# Fitting an antibody to the strands and helix of ribosomal protein S8

This site on ribosomal protein S8 from Prototheca mixes two kinds of chemistry. Its strands display leucines and valines, which favor burial, among lysines, an arginine and an asparagine, which need water or a polar partner. A neighboring helical stretch is similarly mixed, so a binder has to cover greasy surface without stranding polar groups.

Target sequence: MSSSLTKFQTAIITLKNNLSIKKKLYVLPYTKLIKTTLILAQNAGFIRNVLVVKLSKTKKIILYKQKYVKNKSLINNIVFYSKPGKRFYIKKKNIKNLPNRQITTYILSTNKGVLTDEEAILKNVGGELLISFN

Starting antibody Fv: VH: QVQLQQPGADLVRPGVSVKLSCKASGYDFTDYLMNWVKQRPGQGLEWIGMIIPEYDLTRLSQKFKDKATLTVDKSSSTAYMQLSSPTSEDSAVYYCARFDVTYQTFDYWGQGTLVTVSA VL: DIVLTQSPASLTVSLGQRATISCRASKSLYFPNYNYLEWYQQKPGQPPKLLIYRASTLASGIPARFSGSGSRTDFTLTINPVEADDVATYYCQQTRSFPYTFGGGTKLEIK

Co-folded model of the target and the binder:
Amino acid sequence: MSSSLTKFQTAIITLKNNLSIKKKLYVLPYTKLIKTTLILAQNAGFIRNVLVVKLSKTKKIILYKQKYVKNKSLINNIVFYSKPGKRFYIKKKNIKNLPNRQITTYILSTNKGVLTDEEAILKNVGGELLISFN
Amino acid sequence: QVQLQQPGADLVRPGVSVKLSCKASGYDFTDYLMNWVKQRPGQGLEWIGMIIPEYDLTRLSQKFKDKATLTVDKSSSTAYMQLSSPTSEDSAVYYCARFDVTYQTFDYWGQGTLVTVSA
Amino acid sequence: DIVLTQSPASLTVSLGQRATISCRASKSLYFPNYNYLEWYQQKPGQPPKLLIYRASTLASGIPARFSGSGSRTDFTLTINPVEADDVATYYCQQTRSFPYTFGGGTKLEIK
């Protein structure tokens, strides 16, 4: 978990840095957490498509196409919450109280999978609050 | 206008490696994947593998793992496939095809190179 | 490997009639939000030409008389009405998972 969270944060930092580059095709390392988070971003309309490529028995990568409108990325900001040295958990009843949920998508790791705040409310679960983006 | 330009034919002696080219134009070469497809005369289509030009990363089907090598030259927007130790079984038309990760499809194809391995 | 089974192997129709070609996949092609099945037209001496992608989306420049339908494992290409220019071999392909695979093809002929 700690190693997986570190890889996740590094990948999201890479994605955040890629927002300033106008190249369309990008590569990230594969973990289930990174893949699932990118698929959630795709479903929210921030990324055009996510493709997992198995290069060998032991190596997978994730290809994704960044979505731009008028030469600007649709992702304005990414905020990190849970960190390897300081984990951040939220109870199911408190998810509705997260700030600016109308414009901000929150990503949680739960016992029912990696979910958005809306999905976590529907499935009635709390969990580890990873990131938000808008 | 997207174009994938391939030589029409190549006559090859058995055992002598051949390198097929596919020159891309009309788009940013590093924003798409390049794939190679084999079609024996009168037969169907068979996927050989793909290359990610920006990162020089490849994935081959298991059948072609020891037969084909995929490379690119980004400065000339050209993809290459080398066939090692050709036999009569390698006589076919070889297509390059552009793969768009956005839609996960093969949207443009080259005209194909007919490789004939002489006896 | 995902096996694609096309039927029929050949099909003869009159001009103006409907042609229907089937493609069945050995595993579901739906993930996560689309069916990754393509249809191609290939004429002798030419490369395959993309007709349909994601099972039902018409490729740019393709006439509306071509349509695709189906989901998961069962897919259909429909040509209606059939025109003289449609004499060709038609292939389905899956791009859901490696290795990407093609159906065996269906030859369309006109009476």
């Amino acid at each position: 978990m700690s190693s997986s969270l570190t890889k996740f944060q590094t990948a999201i930092i890479t994605l955040k840095n890629n927002l300033s580059i106008k190249k369309k095709l990008y590569v990230l390392p594969y973990t289930k957490l990174i893949k699932t988070t990118l698929i959630l971003a795709q479903n929210a309309g921030f990324i055009r498509n996510v493709l997992v490529v198995k290069l060998s028995k032991t190596k997978k990568i994730i290809l994704y196409k960044q979505k731009y409108v008028k030469n600007k990325s649709l992702i304005n900001n990414i905020v990190f919450y849970s960190k390897p040295g300081k984990r951040f958990y939220i109870k199911k009843k408190n998810i509705k109280n997260l700030p600016n949920r109308q414009i901000t998508t929150y990503i949680l790791s739960t016992n029912k999978g990696v979910l958005t705040d809306e999905e976590a409310i529907l499935k009635n679960v709390g969990g580890e609050l990873l990131i938000s983006f808008n | 206008q997207v174009q994938l330009q391939q030589p029409g034919a190549d006559l090859v002696r058995p055992g002598v490696s051949v390198k097929l080219s596919c020159k891309a134009s009309g788009y940013d070469f590093t924003d798409y994947l390049m794939n190679w497809v084999k079609q024996r005369p009168g037969q169907g289509l068979e996927w050989i593998g793909m290359i990610i030009p920006e990162y020089d990363l490849t994935r081959l089907s298991q059948k072609f793992k020891d037969k084909a090598t995929l490379t690119v030259d980004k400065s000339s927007s050209t993809a290459y496939m080398q066939l090692s130790s050709p036999t009569s079984e390698d006589s076919a038309v070889y297509y390059c095809a552009r793969f768009d990760v956005t839609y996960q499809t093969f949207d443009y194809w080259g005209q194909g190179t007919l490789v004939t391995v002489s006896a | 490997d995902i096996v694609l089974t096309q039927s029929p192997a050949s099909l003869t129709v009159s001009l103006g009639q409907r042609a229907t070609i089937s493609c069945r996949a050995s595993k579901s092609l739906y993930f996560p939000n689309y069916n990754y099945l393509e249809w191609y037209q290939q004429k002798p001496g030419q490369p395959p030409k993309l007709l349909i992608y994601r099972a039902s989306t018409l490729a740019s420049g393709i006439p509306a008389r071509f349509s695709g339908s189906g989901s998961r494992t069962d897919f259909t290409l429909t040509i209606n009405p059939v025109e003289a220019d449609d004499v060709a071999t038609y292939y389905c392909q899956q791009t859901r998972s490696f290795p990407y695979t093609f159906g065996g093809g269906t030859k369309l002929e006109i009476k």

Residues are numbered sequentially along each chain, not by an antibody convention. All structures and binding outcomes here come from prediction, and none has been measured. Each candidate is built on the current lead, the best design so far, and compared with it.

## The heavy chain against the strands

The first candidate carries heavy-chain D100S, in CDR-H3, where the aspartate forms a salt bridge with target K65. Computed binding stays about the same, and the starting design remains the current lead. Serine finds no steady partner, and heavy-chain D31 loses its backbone hydrogen bond to K65, while heavy-chain V101 gains contact with target L63. The salt bridge may be worth little overall, perhaps because water solvates both charges well.

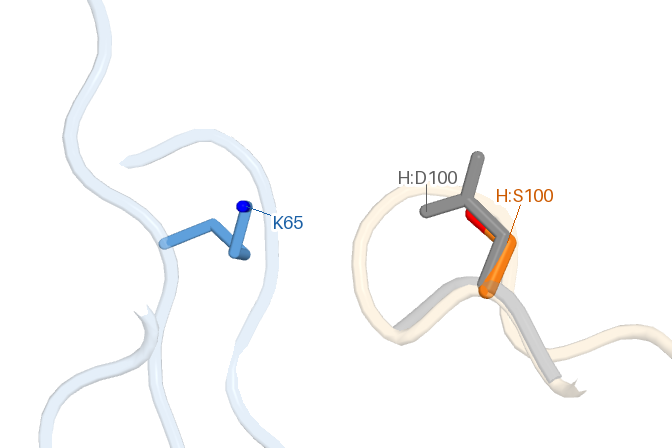
Heavy-chain D100S beside target K65, with the old side chain in gray, the new one in orange and target residues in blue. In every panel, a dashed line is a polar contact in that particular model; the description keeps to bonds found in a majority of the models.

Heavy-chain L33V shortens a CDR-H1 leucine that rests against target L63. Predicted affinity rises, and this becomes the current lead. Valine only grazes target L25 and L63, but heavy-chain Y55 now lies against target Y26 and hydrogen-bonds to the backbone of V27, and heavy-chain T30 bonds to target K23. In exchange, heavy-chain E54 loses its salt bridge to K23, and heavy-chain V101 and Q104 leave target L51. The smaller side chain plausibly lets neighboring loops settle more favorably.

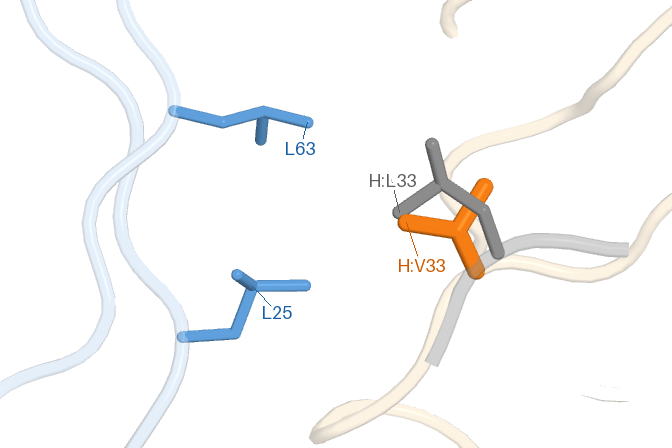
Heavy-chain L33V with target L25 and L63.

## The polar borders of the strands

Light-chain Y36F removes the hydroxyl from a CDR-L1 tyrosine that just brushes target N49. The swap is predicted to weaken binding and is dropped. Phenylalanine holds no lasting target contact, and heavy-chain L57 loses touch with target V27. The hydroxyl may suit this polar spot or help position nearby loops, though so slight a contact explains little.

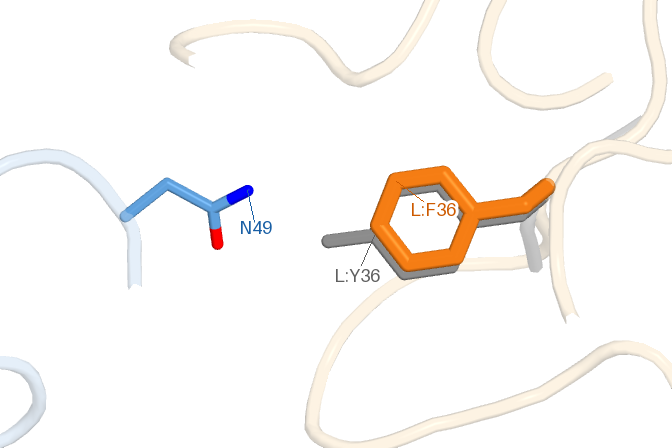
Light-chain Y36F near target N49.

The next candidate pairs heavy-chain D31E with light-chain F98W. D31 leans on target K24, hydrogen-bonds to its backbone and uses its own backbone to bond with target K65, while F98 covers target V53. Computed binding goes down, so neither swap is kept. Glutamate still meets K24 and forms a salt bridge with K65, and tryptophan stays on V53. Despite some new contacts elsewhere, the hydrogen bonds from heavy-chain T30 to target K23 and heavy-chain Y55 to target V27 disappear. That rearrangement may be the cost, but it cannot be assigned to either swap.

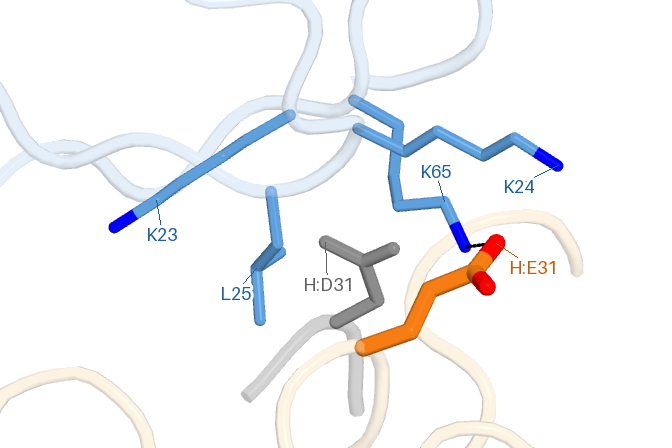
Heavy-chain D31E among target K23, K24, L25 and K65.

Heavy-chain D31F comes with light-chain Y36E, replacing the aspartate at target K24 and K65 and the tyrosine near target N49. Predicted affinity falls sharply, and the current lead stands. The complex cannot be modelled with confidence, so there are no new contacts to read. Losing a polar side chain beside lysines could hurt, as could exchanging an aromatic ring for a charge.

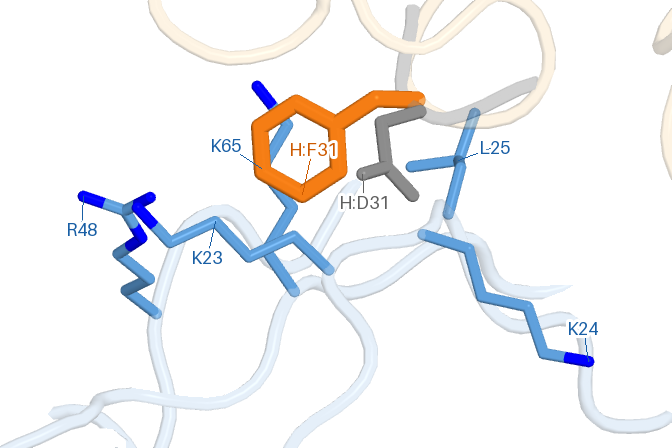
Heavy-chain D31F with target K23, K24, L25, R48 and K65.

## The tip of CDR-H3

Heavy-chain T102D puts an acid where threonine lies against target R48. Predicted binding is essentially unchanged, and threonine stays. Aspartate contacts target R48 and K65 and forms a salt bridge with the arginine, while heavy-chain Q104 returns to target L51. The new attraction may merely repay the cost of taking water away from the charges.

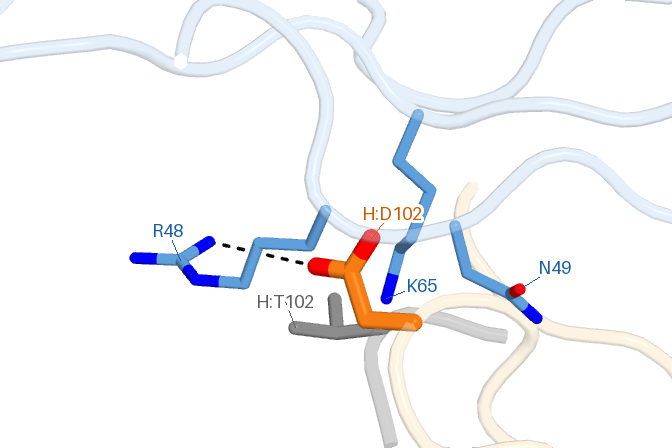
Heavy-chain T102D with target R48, N49 and K65.

Another candidate combines heavy-chain V101L with light-chain Y100D. The valine touches target L25 and makes a backbone hydrogen bond to N49, and the tyrosine only skims target L51. The pair is computed to be favorable, and both swaps enter the current lead. Leucine keeps the backbone bond and nestles among target L25, N49, L51, L63, Y64 and K65, whereas the aspartate has no steady target partner.

Elsewhere in the heavy chain, R59 meets target L55, Q104 meets target L51, and T102 hydrogen-bonds to target K65 as D31 lets go of it. Fuller coverage of the hydrophobic patch by leucine is a likely explanation, but neither swap is tested alone.

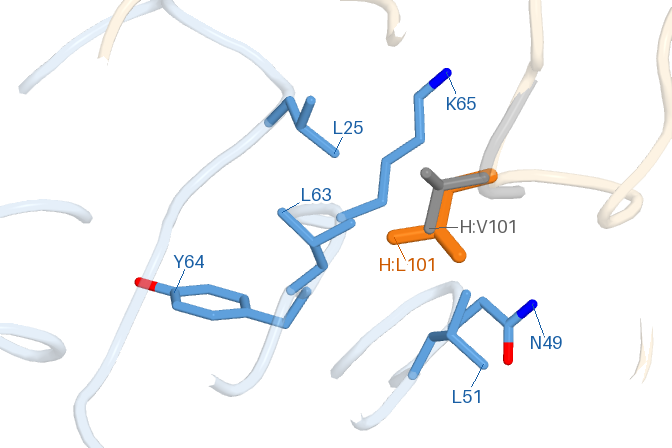
Heavy-chain V101L among target L25, N49, L51, L63, Y64 and K65.

## CDR-L1 at the helix

Light-chain N33R replaces an asparagine that hydrogen-bonds to target N43. Computed binding holds level, so the swap is not adopted. Arginine makes only glancing contact with target Q42 and N43, which suggests that the original bond is dispensable.

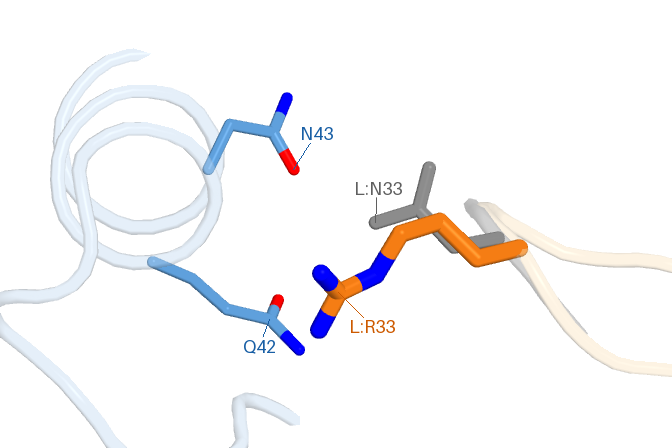
Light-chain N33R beside target Q42 and N43.

One position earlier, light-chain P32Y changes a proline seated on target I39. This candidate is expected to be a much weaker binder and is set aside. Tyrosine presses against target I39 and N43, and light-chain N33 loses its bond to N43. Since N33R gives up that bond without penalty, the likelier problem is a bulky ring crowding the helix.

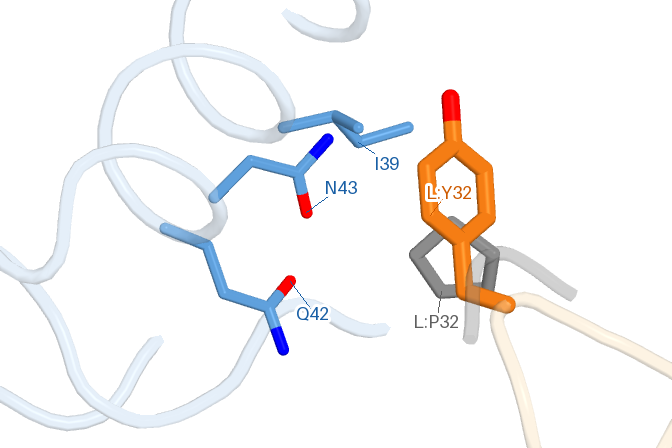
Light-chain P32Y with target I39, Q42 and N43.

## The heavy-chain loops around the central patch

Heavy-chain D28M/F99L alters an aspartate that scarcely reaches target K23 and a phenylalanine that rests on target L51. Computed binding goes down steeply, and both swaps are discarded. Methionine makes no stable contact, and leucine hardly reaches L51. Target K23 also trades its hydrogen bond with heavy-chain T30 for a salt bridge with heavy-chain E54. Poorer coverage of L51 is a reasonable suspect, although this candidate cannot separate the two effects.

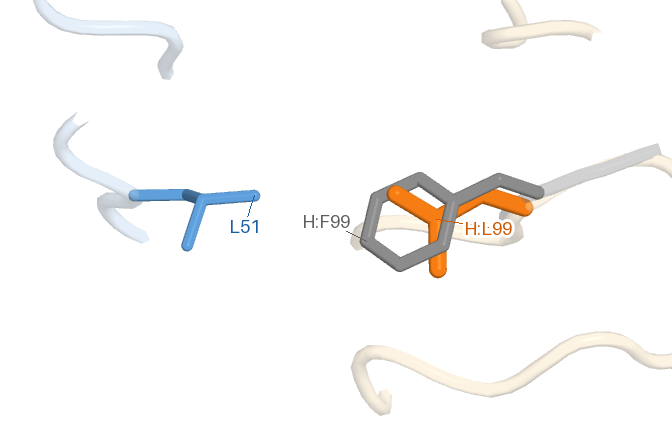
Heavy-chain F99L beside target L51.

Heavy-chain T102Q is tried together with light-chain Y36F. The threonine touches target R48 and hydrogen-bonds to K65, and the tyrosine grazes target N49. The combination is computed to be unfavorable and is not carried forward. Glutamine lies along R48 and K65 and makes a backbone bond to N49, but phenylalanine has no steady contact and heavy-chain Q104 slips off target L51. Y36F alone lowers predicted affinity in an earlier lead, so the glutamine need not be responsible.

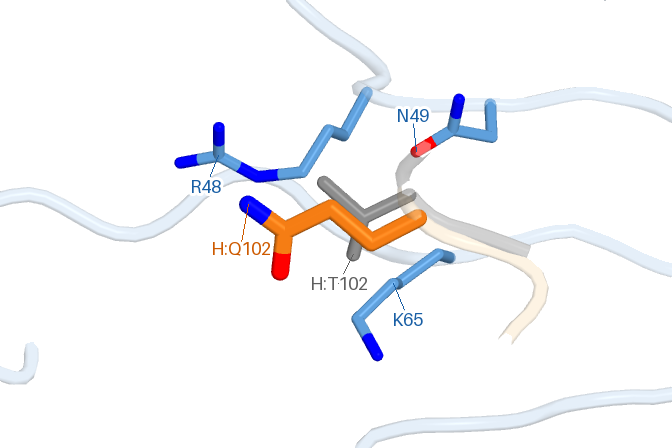
Heavy-chain T102Q with target R48, N49 and K65.

In CDR-H2, heavy-chain T58V exchanges a hydroxyl for a methyl on a residue in faint contact with target L55. Predicted affinity hardly moves, leaving the current lead in place. Valine's contact with L55 is just as faint, so the position probably lies too far out for this change to matter.

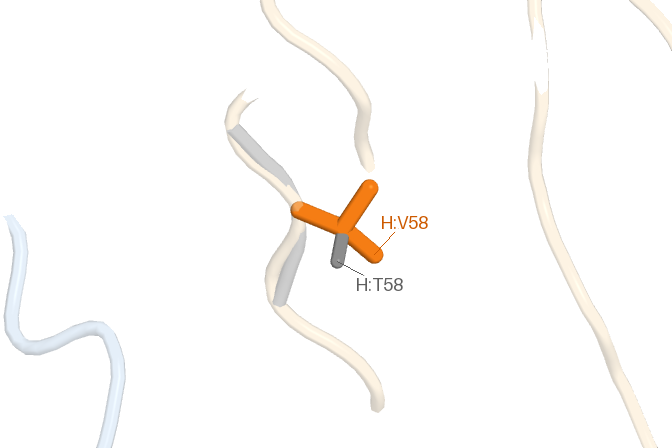
Heavy-chain T58V, with no target residue near enough to be drawn.

## From the helix across to the strands

Light-chain P32N puts a small amide in place of the proline on target I39. It is predicted to strengthen binding and joins the current lead. Asparagine hydrogen-bonds to both target Q42 and N43, light-chain N33 gives up its own bond to N43, and light-chain F31 gains contact with target K35. Tyrosine and asparagine both remove the proline's constraint, so their opposite outcomes point to the side chain itself: a compact amide seems to match the helix's two amides.

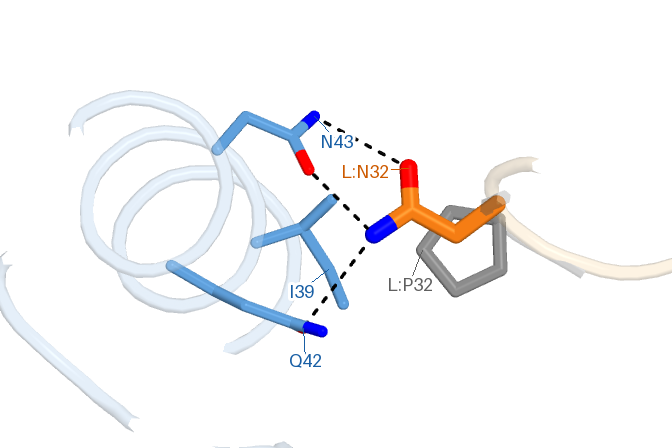
Light-chain P32N with target I39, Q42 and N43.

Light-chain F98L trims a CDR-L3 ring that now covers target L51 and V53. There is no appreciable change in computed binding, and phenylalanine is retained. Leucine only brushes target V53 and K54, suggesting that the ring's contacts contribute little.

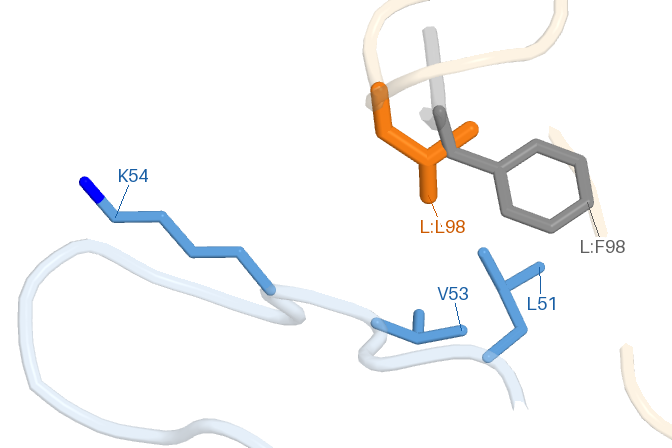
Light-chain F98L near target L51, V53 and K54.

Heavy-chain F99L, this time alone, replaces the CDR-H3 ring lying on target L51. Predicted affinity falls, so phenylalanine stays. Leucine has no steady target contact, heavy-chain Q104 leaves L51, and light-chain F31 leaves target K35. Heavy-chain R59 shifts its packing from target L55 to K54, and heavy-chain M50 picks up target V53. The ring appears both to cover L51 and to support the surrounding arrangement.

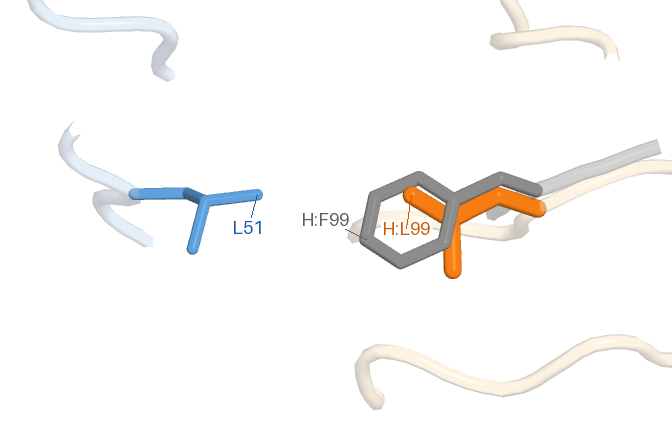
Heavy-chain F99L with target L51.

## The whole interface

The best design carries heavy-chain L33V/V101L and light-chain P32N/Y100D. It is expected to be a far stronger binder than the starting antibody, and its interface is modelled with confidence.

Final sequence: VH: QVQLQQPGADLVRPGVSVKLSCKASGYDFTDYVMNWVKQRPGQGLEWIGMIIPEYDLTRLSQKFKDKATLTVDKSSSTAYMQLSSPTSEDSAVYYCARFDLTYQTFDYWGQGTLVTVSA VL: DIVLTQSPASLTVSLGQRATISCRASKSLYFNNYNYLEWYQQKPGQPPKLLIYRASTLASGIPARFSGSGSRTDFTLTINPVEADDVATYYCQQTRSFPDTFGGGTKLEIK

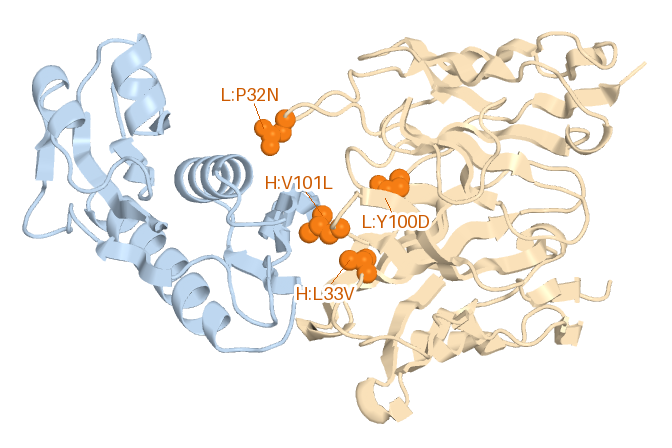
The final complex, with the target in pale blue, the binder in pale orange and the side chains that differ from the start as orange spheres.

The predictions favor hydrophobic coverage of target L25, L51 and L63, with an aromatic ring at heavy-chain 99 and leucine at heavy-chain 101, the latter tested only alongside light-chain Y100D. They prefer the smaller valine at heavy-chain 33, which goes with hydrogen bonds from heavy-chain Y55 to the target V27 backbone and from heavy-chain T30 to target K23. At the helix, they favor a small amide at light-chain 32 facing target Q42 and N43, with light-chain F31 against target K35 and I39.

They argue against a bulky ring at light-chain 32, leucine at heavy-chain 99 and removal of the light-chain Y36 hydroxyl. Keeping heavy-chain D31 is the cautious choice, although its replacements are seen only in paired swaps. Despite the site's many positive charges, adding a salt bridge to target R48 or removing one from target K65 leaves computed binding about level, so close fit and well-placed hydrogen bonds look more useful here than extra charge pairs.